Substitutions in a nanobody designed against an FeS cluster biogenesis domain-containing protein

Target, an FeS cluster biogenesis domain-containing protein from Thermoactinomycetaceae: MEIQVTGPAAKALRSKQGSETVAWRLAAVHAGCGCGEDLLFEMERDHPRPDDVWLKAEGIPFLIDPHSRSYLDRKLVVDYCEERGTFTLKSDSQIYRSHIRL

Starting binder, a nanobody (VHH) of 124 residues: DVQLVESGGGLVHPGGSLRLSCAASGRIPSNTVMGWFRQAPGKDREFVAAIIWDDGSTYYADSVQGRFTISRDNDKNSVYLQMNSLKPEDTAVYYCAAFRLIYGSDDSGYKIYWGRGTQVTVSS

Co-folded model of the target and the binder:
Amino acid sequence: MEIQVTGPAAKALRSKQGSETVAWRLAAVHAGCGCGEDLLFEMERDHPRPDDVWLKAEGIPFLIDPHSRSYLDRKLVVDYCEERGTFTLKSDSQIYRSHIRL
Amino acid sequence: DVQLVESGGGLVHPGGSLRLSCAASGRIPSNTVMGWFRQAPGKDREFVAAIIWDDGSTYYADSVQGRFTISRDNDKNSVYLQMNSLKPEDTAVYYCAAFRLIYGSDDSGYKIYWGRGTQVTVSS
Repeated sequence: MEIQVTGPAAKALRSKQGSETVAWRLAAVHAGCGCGEDLLFEMERDHPRPDDVWLKAEGIPFLIDPHSRSYLDRKLVVDYCEERGTFTLKSDSQIYRSHIRL
Repeated sequence: DVQLVESGGGLVHPGGSLRLSCAASGRIPSNTVMGWFRQAPGKDREFVAAIIWDDGSTYYADSVQGRFTISRDNDKNSVYLQMNSLKPEDTAVYYCAAFRLIYGSDDSGYKIYWGRGTQVTVSS
């Protein structure tokens, strides 16, 4: 499993970190009315858990738990649109979530 | 294989200090993360602190920030946890852990190494 962080995304993530080193959790969470299962993908600050996979790109650490890993492709991209101020989490085959505001 | 041996646990009064040590056998790759987790009776194992071996970056749980300091000694292949201003809620078995960062390679060989644990008890 690997992660690519584009140049614009790396700059934006570093600006959000402040003076502390921060790890970003990539998570698939179930959301919906209970009639079926909808997945929502999140990117948020978090602390490591015992079973996390750690990834590092552009000096930025990411955390993925085993459950969320099962829903993510082996090659991930974090991109950023400077004009809109939002992130996108995607792969070659799908967009997991766009318009992420941190 | 990497083997981890913790030491430095014990009984202290609230407000006291302890220093935990974790010695690793064998070569530590530059992409190694070493750190400390703890488990109180009846609770899940929780993160305490970590250090990334290649650049020395450190990470702390909110509950220990400002009280605990993680450090490393490359010559001794060792990681230390300085615990100050100890509280009763810090009572737990403390485990050393070592694992690797994944840099876009096959992660089929990913493995977490755990020490056997050392007891820390904070009691008046």

The site on the target comprised strand residues R45, V53 to K56 and P61, loop residues M1, E20 to A23, D46 to D52 and R74, and helix residues P66 and R69. Residues were numbered sequentially along each chain, not by an antibody scheme. All structures and outcomes were computed predictions rather than measurements. Each variant was made from, and compared with, the best design up to that point, termed the working design. The starting nanobody could not be placed reliably on the target.

1. V33Y put a large aromatic ring in place of a valine in the binder's CDR1, for which no target partner could be assigned. The variant was predicted to bind more loosely than the working design and was discarded. Its placement was also uncertain, so no contact explained the loss.

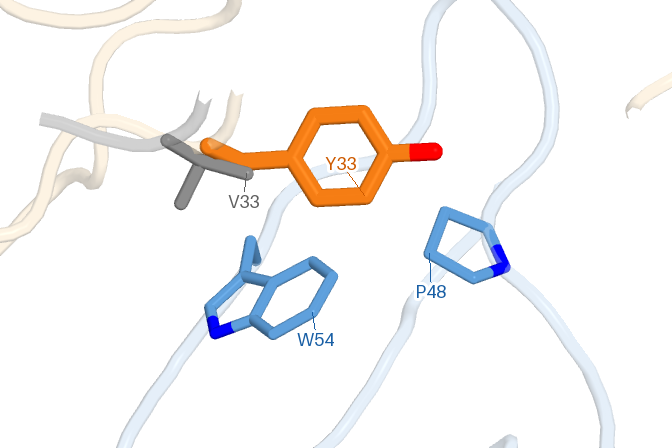
V33Y with target P48 and W54, showing the old side chain in gray, the new one in orange and target residues in blue. Throughout, dashed lines are the polar contacts of just the one model drawn; a bond that most other predictions lack is treated as absent in the text.

2. D107E lengthened an acidic CDR3 side chain whose contacts were unknown. In this variant, the modelled association with the target was about as strong as in the working design, and D107 was retained. The charge was conserved, and the binding mode remained undefined.

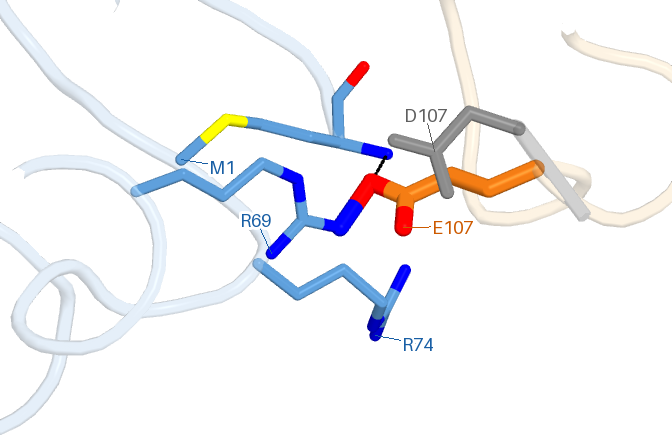
D107E on the binder, with target M1, R69 and R74.

3. G104L added a hydrophobic side chain at a CDR3 glycine with no established partner. The computed interface was roughly equal to that of the working design, which was left unchanged. The added nonpolar surface produced no reliable placement.

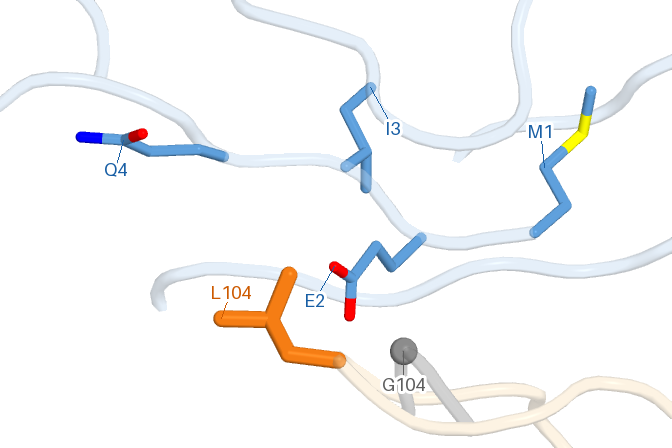
G104L on the binder, with target M1, E2, I3 and Q4.

4. I102V removed one carbon from a CDR3 isoleucine whose position against the target was uncertain. Predicted affinity approximately matched that of the working design, and I102 stayed. Both residues were β-branched and hydrophobic, and neither gave interpretable contacts.

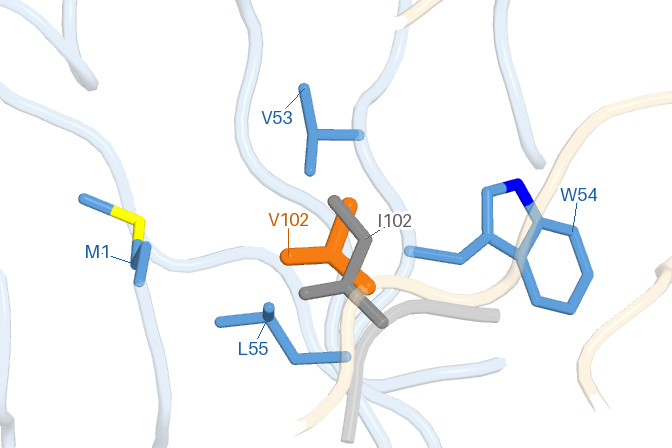
I102V on the binder, with target M1, V53, W54 and L55.

5. D107Q exchanged the CDR3 aspartate, still without assigned contacts, for a neutral amide. The variant was predicted to bind much like the working design and was not adopted. With the complex still undefined, this said little about the value of the charge.

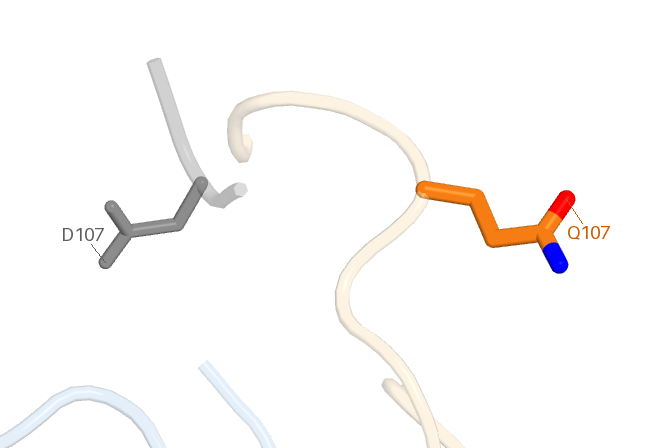
D107Q, with the earlier binder superposed on the new pose and no target residue near enough to draw.

6. L101K introduced a positive charge at a CDR3 leucine with no known target neighbors. In this variant, the modelled association was weaker than in the working design, so L101 was kept. The lysine could not be placed with confidence either, leaving the cause open.

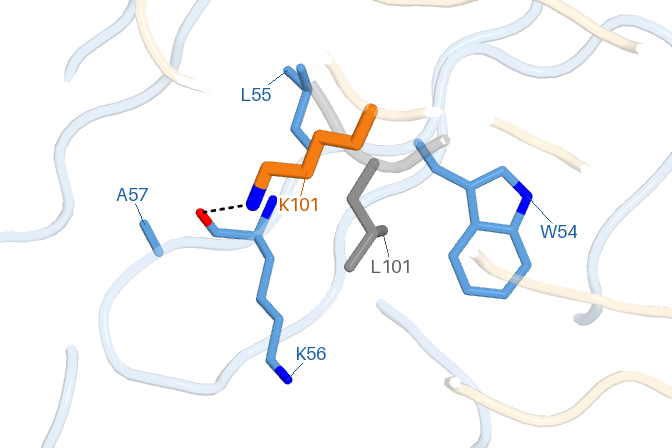
L101K on the binder, with target W54, L55, K56 and A57.

7. S105A removed the hydroxyl from a CDR3 serine whose partners were undetermined. The computed interface was about level with that of the working design, and the serine was retained. No dependable contacts emerged for the alanine.

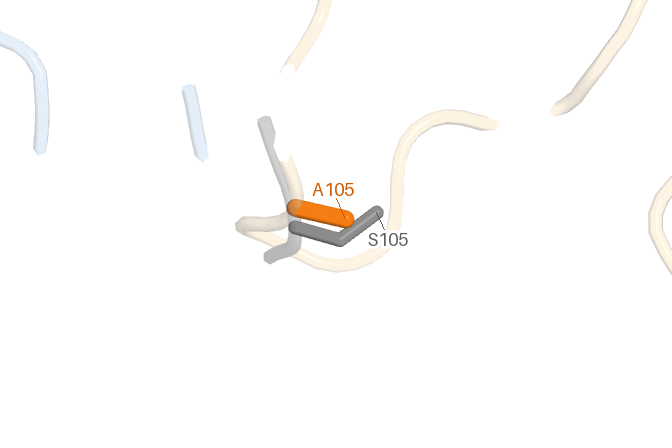
S105A on the binder, with no target residue within drawing distance.

8. Y110F kept the ring but dropped the hydroxyl of a CDR3 tyrosine with no assigned contacts. Predicted affinity was essentially that of the working design, and the substitution was set aside. The nanobody's orientation remained unresolved.

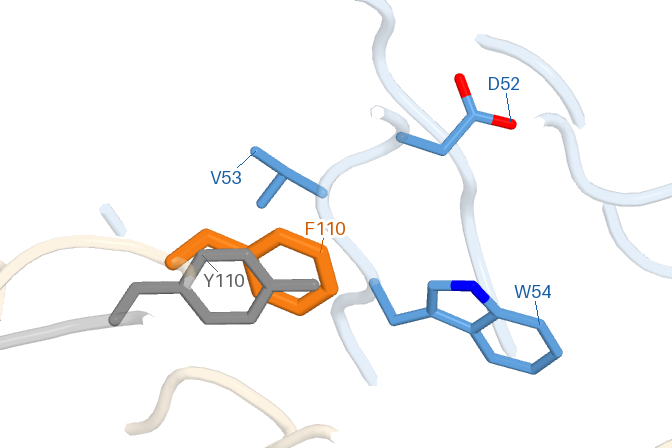
Y110F on the binder, with target D52, V53 and W54.

9. D54M replaced an aspartate in the binder's CDR2, whose contacts were undefined, with a flexible nonpolar residue. The variant was expected to bind about as tightly as the working design, which stayed as it was. Trading charge for hydrophobicity did not settle the complex.

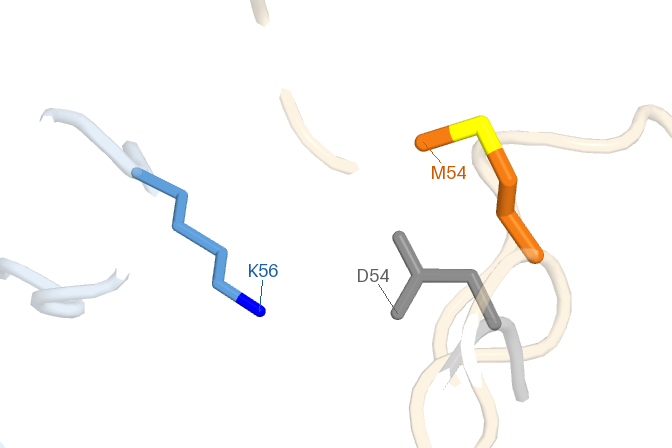
D54M on the binder, with target K56.

10. D54N converted the same unplaced aspartate to a neutral residue of similar shape. In this variant, the modelled association was about as strong as in the working design, and binder D54 was again retained. There was still no trustworthy geometry from which to judge its role.

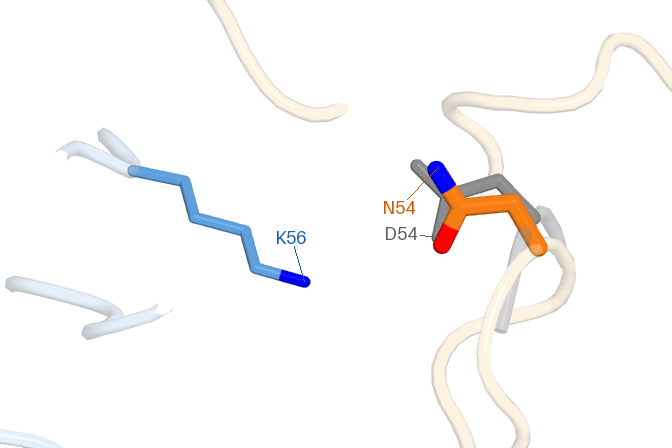
D54N on the binder, with target K56.

11. I52F put an aromatic ring at a CDR2 isoleucine with no established partner. The computed interface was far better than that of the working design, and the substitution was carried forward. The nanobody now adopted a well-defined position, with F52 lying against target W54, K56 and P61. An indole, the aliphatic stem of a lysine and a proline ring offered a broad nonpolar patch, which a flat phenyl group probably covered better than a branched isoleucine could.

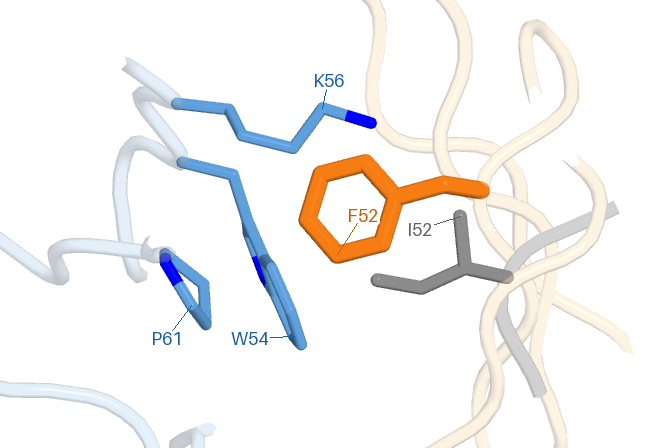
I52F on the binder, with target W54, K56 and P61.

12. F99Y added a hydroxyl to a CDR3 phenylalanine that rested on target P50 and W54. Predicted affinity increased, and I52F+F99Y became the working design. Y99 preserved both ring contacts and formed a hydrogen bond to the backbone of P50, while binder Y110 gained one to the backbone of target W54. Proline's backbone can accept a hydrogen bond through its carbonyl, so the tyrosine plausibly helped by supplying a donor at no cost in packing.

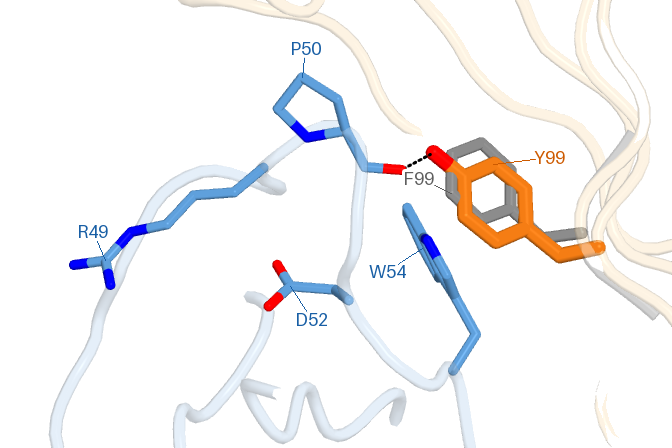
F99Y on the binder, with target R49, P50, D52 and W54.

13. I102G removed the side chain of a CDR3 residue that made no persistent contact with the target. The variant was predicted to bind more tightly, making I52F+F99Y+I102G the working design. G102 formed main-chain hydrogen bonds with the backbones of target M1 and W54. Binder L101 settled against target W54 and L55, and binder D62 gained a backbone hydrogen bond to target H47, while binder Y110 lost its contact with target V53 and its hydrogen bond to W54. The small size and flexibility of glycine probably let the loop lie closer along the target strand.

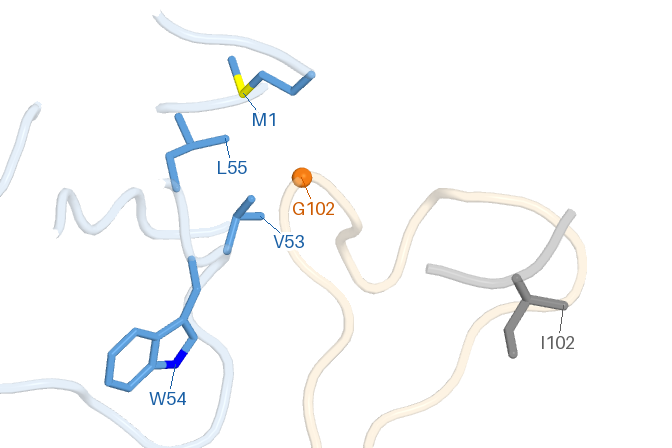
I102G with target M1, V53, W54 and L55, the earlier binder superposed on the new pose.

14. D107L placed a hydrophobic residue at the CDR3 aspartate, which by now formed a salt bridge with target R69. In this variant, the modelled association was far weaker than in the working design, and D107 was kept. Leucine touched target M1 and R69 but could not pair with the arginine's charge. Binder Y110 regained target V53, but the links from binder D62, L101 and G102 to target H47, L55 and M1, respectively, were lost. The missing ion pair and the disturbed loop probably both contributed. The earlier tolerance of neutral D107Q may have reflected the lack of a settled interface at that stage.

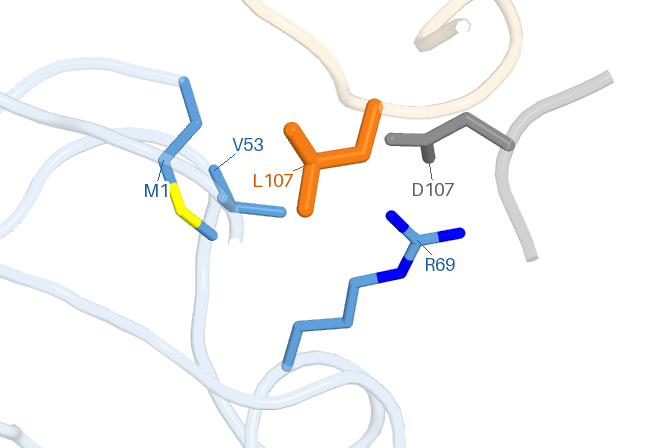
D107L with target M1, V53 and R69, the earlier binder superposed on the new pose.

15. A50W greatly enlarged a CDR2 alanine that sat against target W54. The computed interface was far worse than that of the working design, and the substitution was rejected. The tryptophan reached target P48 as well as W54, binder Y99 added a contact with target V53, and binder Y110 touched target M1 and hydrogen-bonded to its backbone. However, binder F47 parted from W54, and binder Y59 and D62 lost their hydrogen bonds to target H47. The indole probably crowded a region that was already well filled, displacing interactions worth more than those it created.

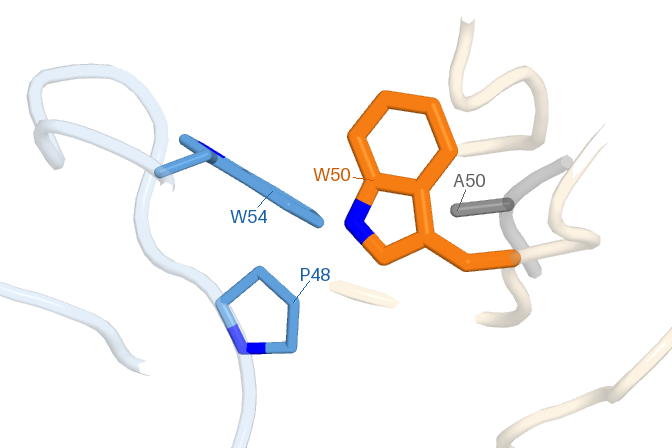
A50W on the binder, with target P48 and W54.

16. G102E added an acidic side chain to the CDR3 glycine whose main chain paired with target M1 and W54. Predicted affinity decreased sharply relative to the working design, which retained G102. The glutamate lay against target M1 and V53 and kept the backbone bond to W54, but not that to M1. Binder F47 lost target W54, binder Y59 exchanged target V22 and A23 for P61, and binder Y110 picked up V53. Together with the advantage of glycine over isoleucine, this suggested that a side chain here hindered the close approach of the backbones, although a penalty from the charge was also possible.

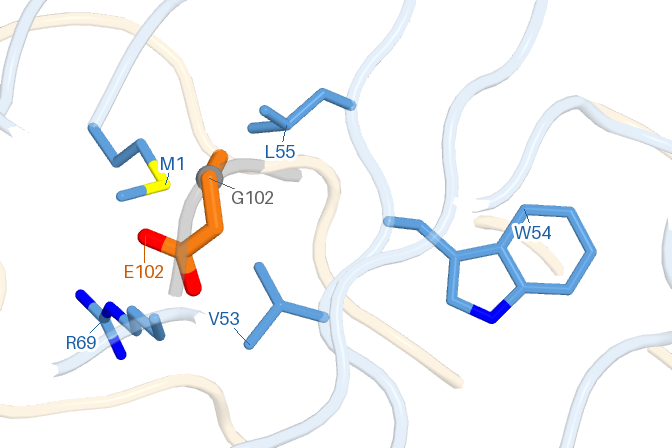
G102E on the binder, with target M1, V53, W54, L55 and R69.

17. Y99E substituted a carboxylate for the CDR3 tyrosine that contacted target P50 and W54 and hydrogen-bonded to the P50 backbone. The variant was predicted to bind more loosely than the working design and was dropped. E99 still touched W54 and made a hydrogen bond to its backbone, but no longer engaged P50. Binder D62 also lost its bond to target H47, and binder L101 its contact with target L55. A different hydrogen bond apparently could not compensate for a ring spanning both P50 and W54.

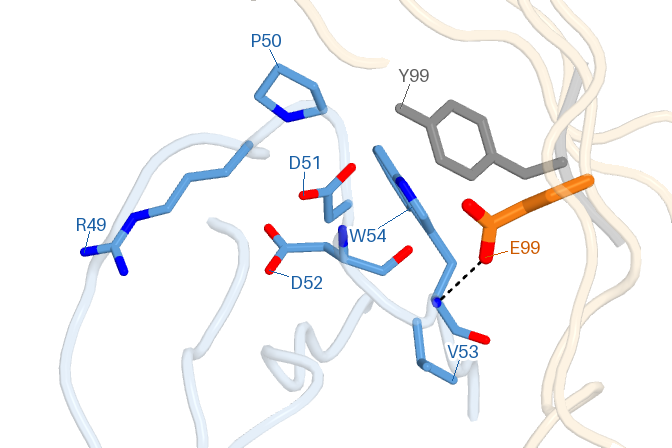
Y99E on the binder, with target residues R49 through W54.

18. L101K was applied to the current working design, in which the CDR3 leucine lay against target W54 and L55. In this variant, the modelled association was far weaker, and L101 was retained. The lysine found no lasting partner and the nanobody shifted on the target, with binder Y59 losing its hydrogen bond to target H47 and binder Y99 losing both its packing and its hydrogen bond at target P50. The cost of burying a charge on a nonpolar surface probably kept lysine from taking over the leucine's role.

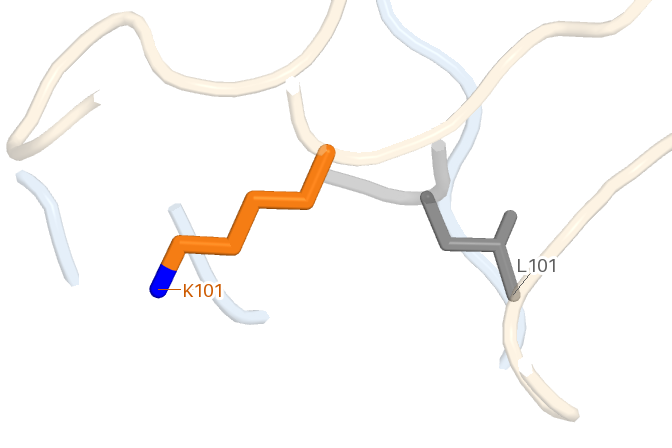
L101K, with the earlier binder superposed on the new pose and no target residue near enough to draw.

The best design overall was I52F+F99Y+I102G, which had a confidently modelled interface and was predicted to bind far better than the starting nanobody.

Final sequence: DVQLVESGGGLVHPGGSLRLSCAASGRIPSNTVMGWFRQAPGKDREFVAAIFWDDGSTYYADSVQGRFTISRDNDKNSVYLQMNSLKPEDTAVYYCAAYRLGYGSDDSGYKIYWGRGTQVTVSS

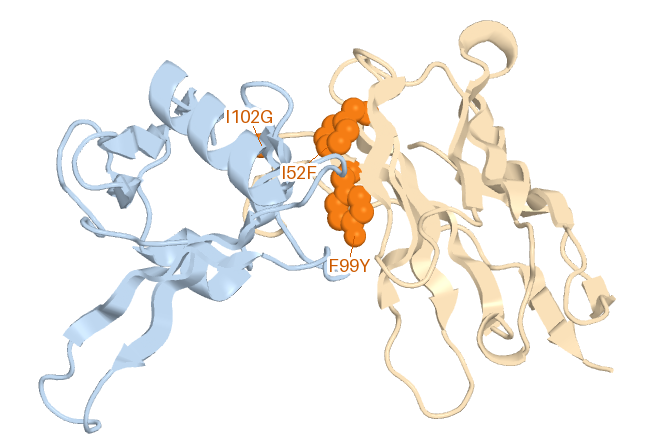
The whole final complex, with the target in pale blue, the binder in pale orange and the side chains that differ from the start as orange spheres.

Taken together, the predictions favored a binder that surrounded target W54 with nonpolar groups, supplied here by V33, F47, A50, F52, Y99 and L101. Among the residues tried, binder position 52 did best with an aromatic ring facing target W54, K56 and P61, and position 99 with a ring whose hydroxyl could reach the backbone of target P50. Position 101 favored a hydrophobic side chain against target W54 and L55, position 50 a small one, and position 102 a glycine that allowed backbone pairing with target M1 and W54.

Around this core, acidic binder residues met basic target residues: D54 and D55 paired with target K56, D62 with R45, and D106 and D107 with R69. Of these, only D107 was varied once the complex was well defined. Binder Y59 covered target T21 to A23 and P48 and hydrogen-bonded to D46 and H47, while binder F37, F47, I112 and W114 lined the target loop from H47 to D51, although none of these positions was probed. The predictions argued against bulk at binder position 50, a large side chain at 102, glutamate at 99, lysine at 101 and a hydrophobic replacement for the acid at 107.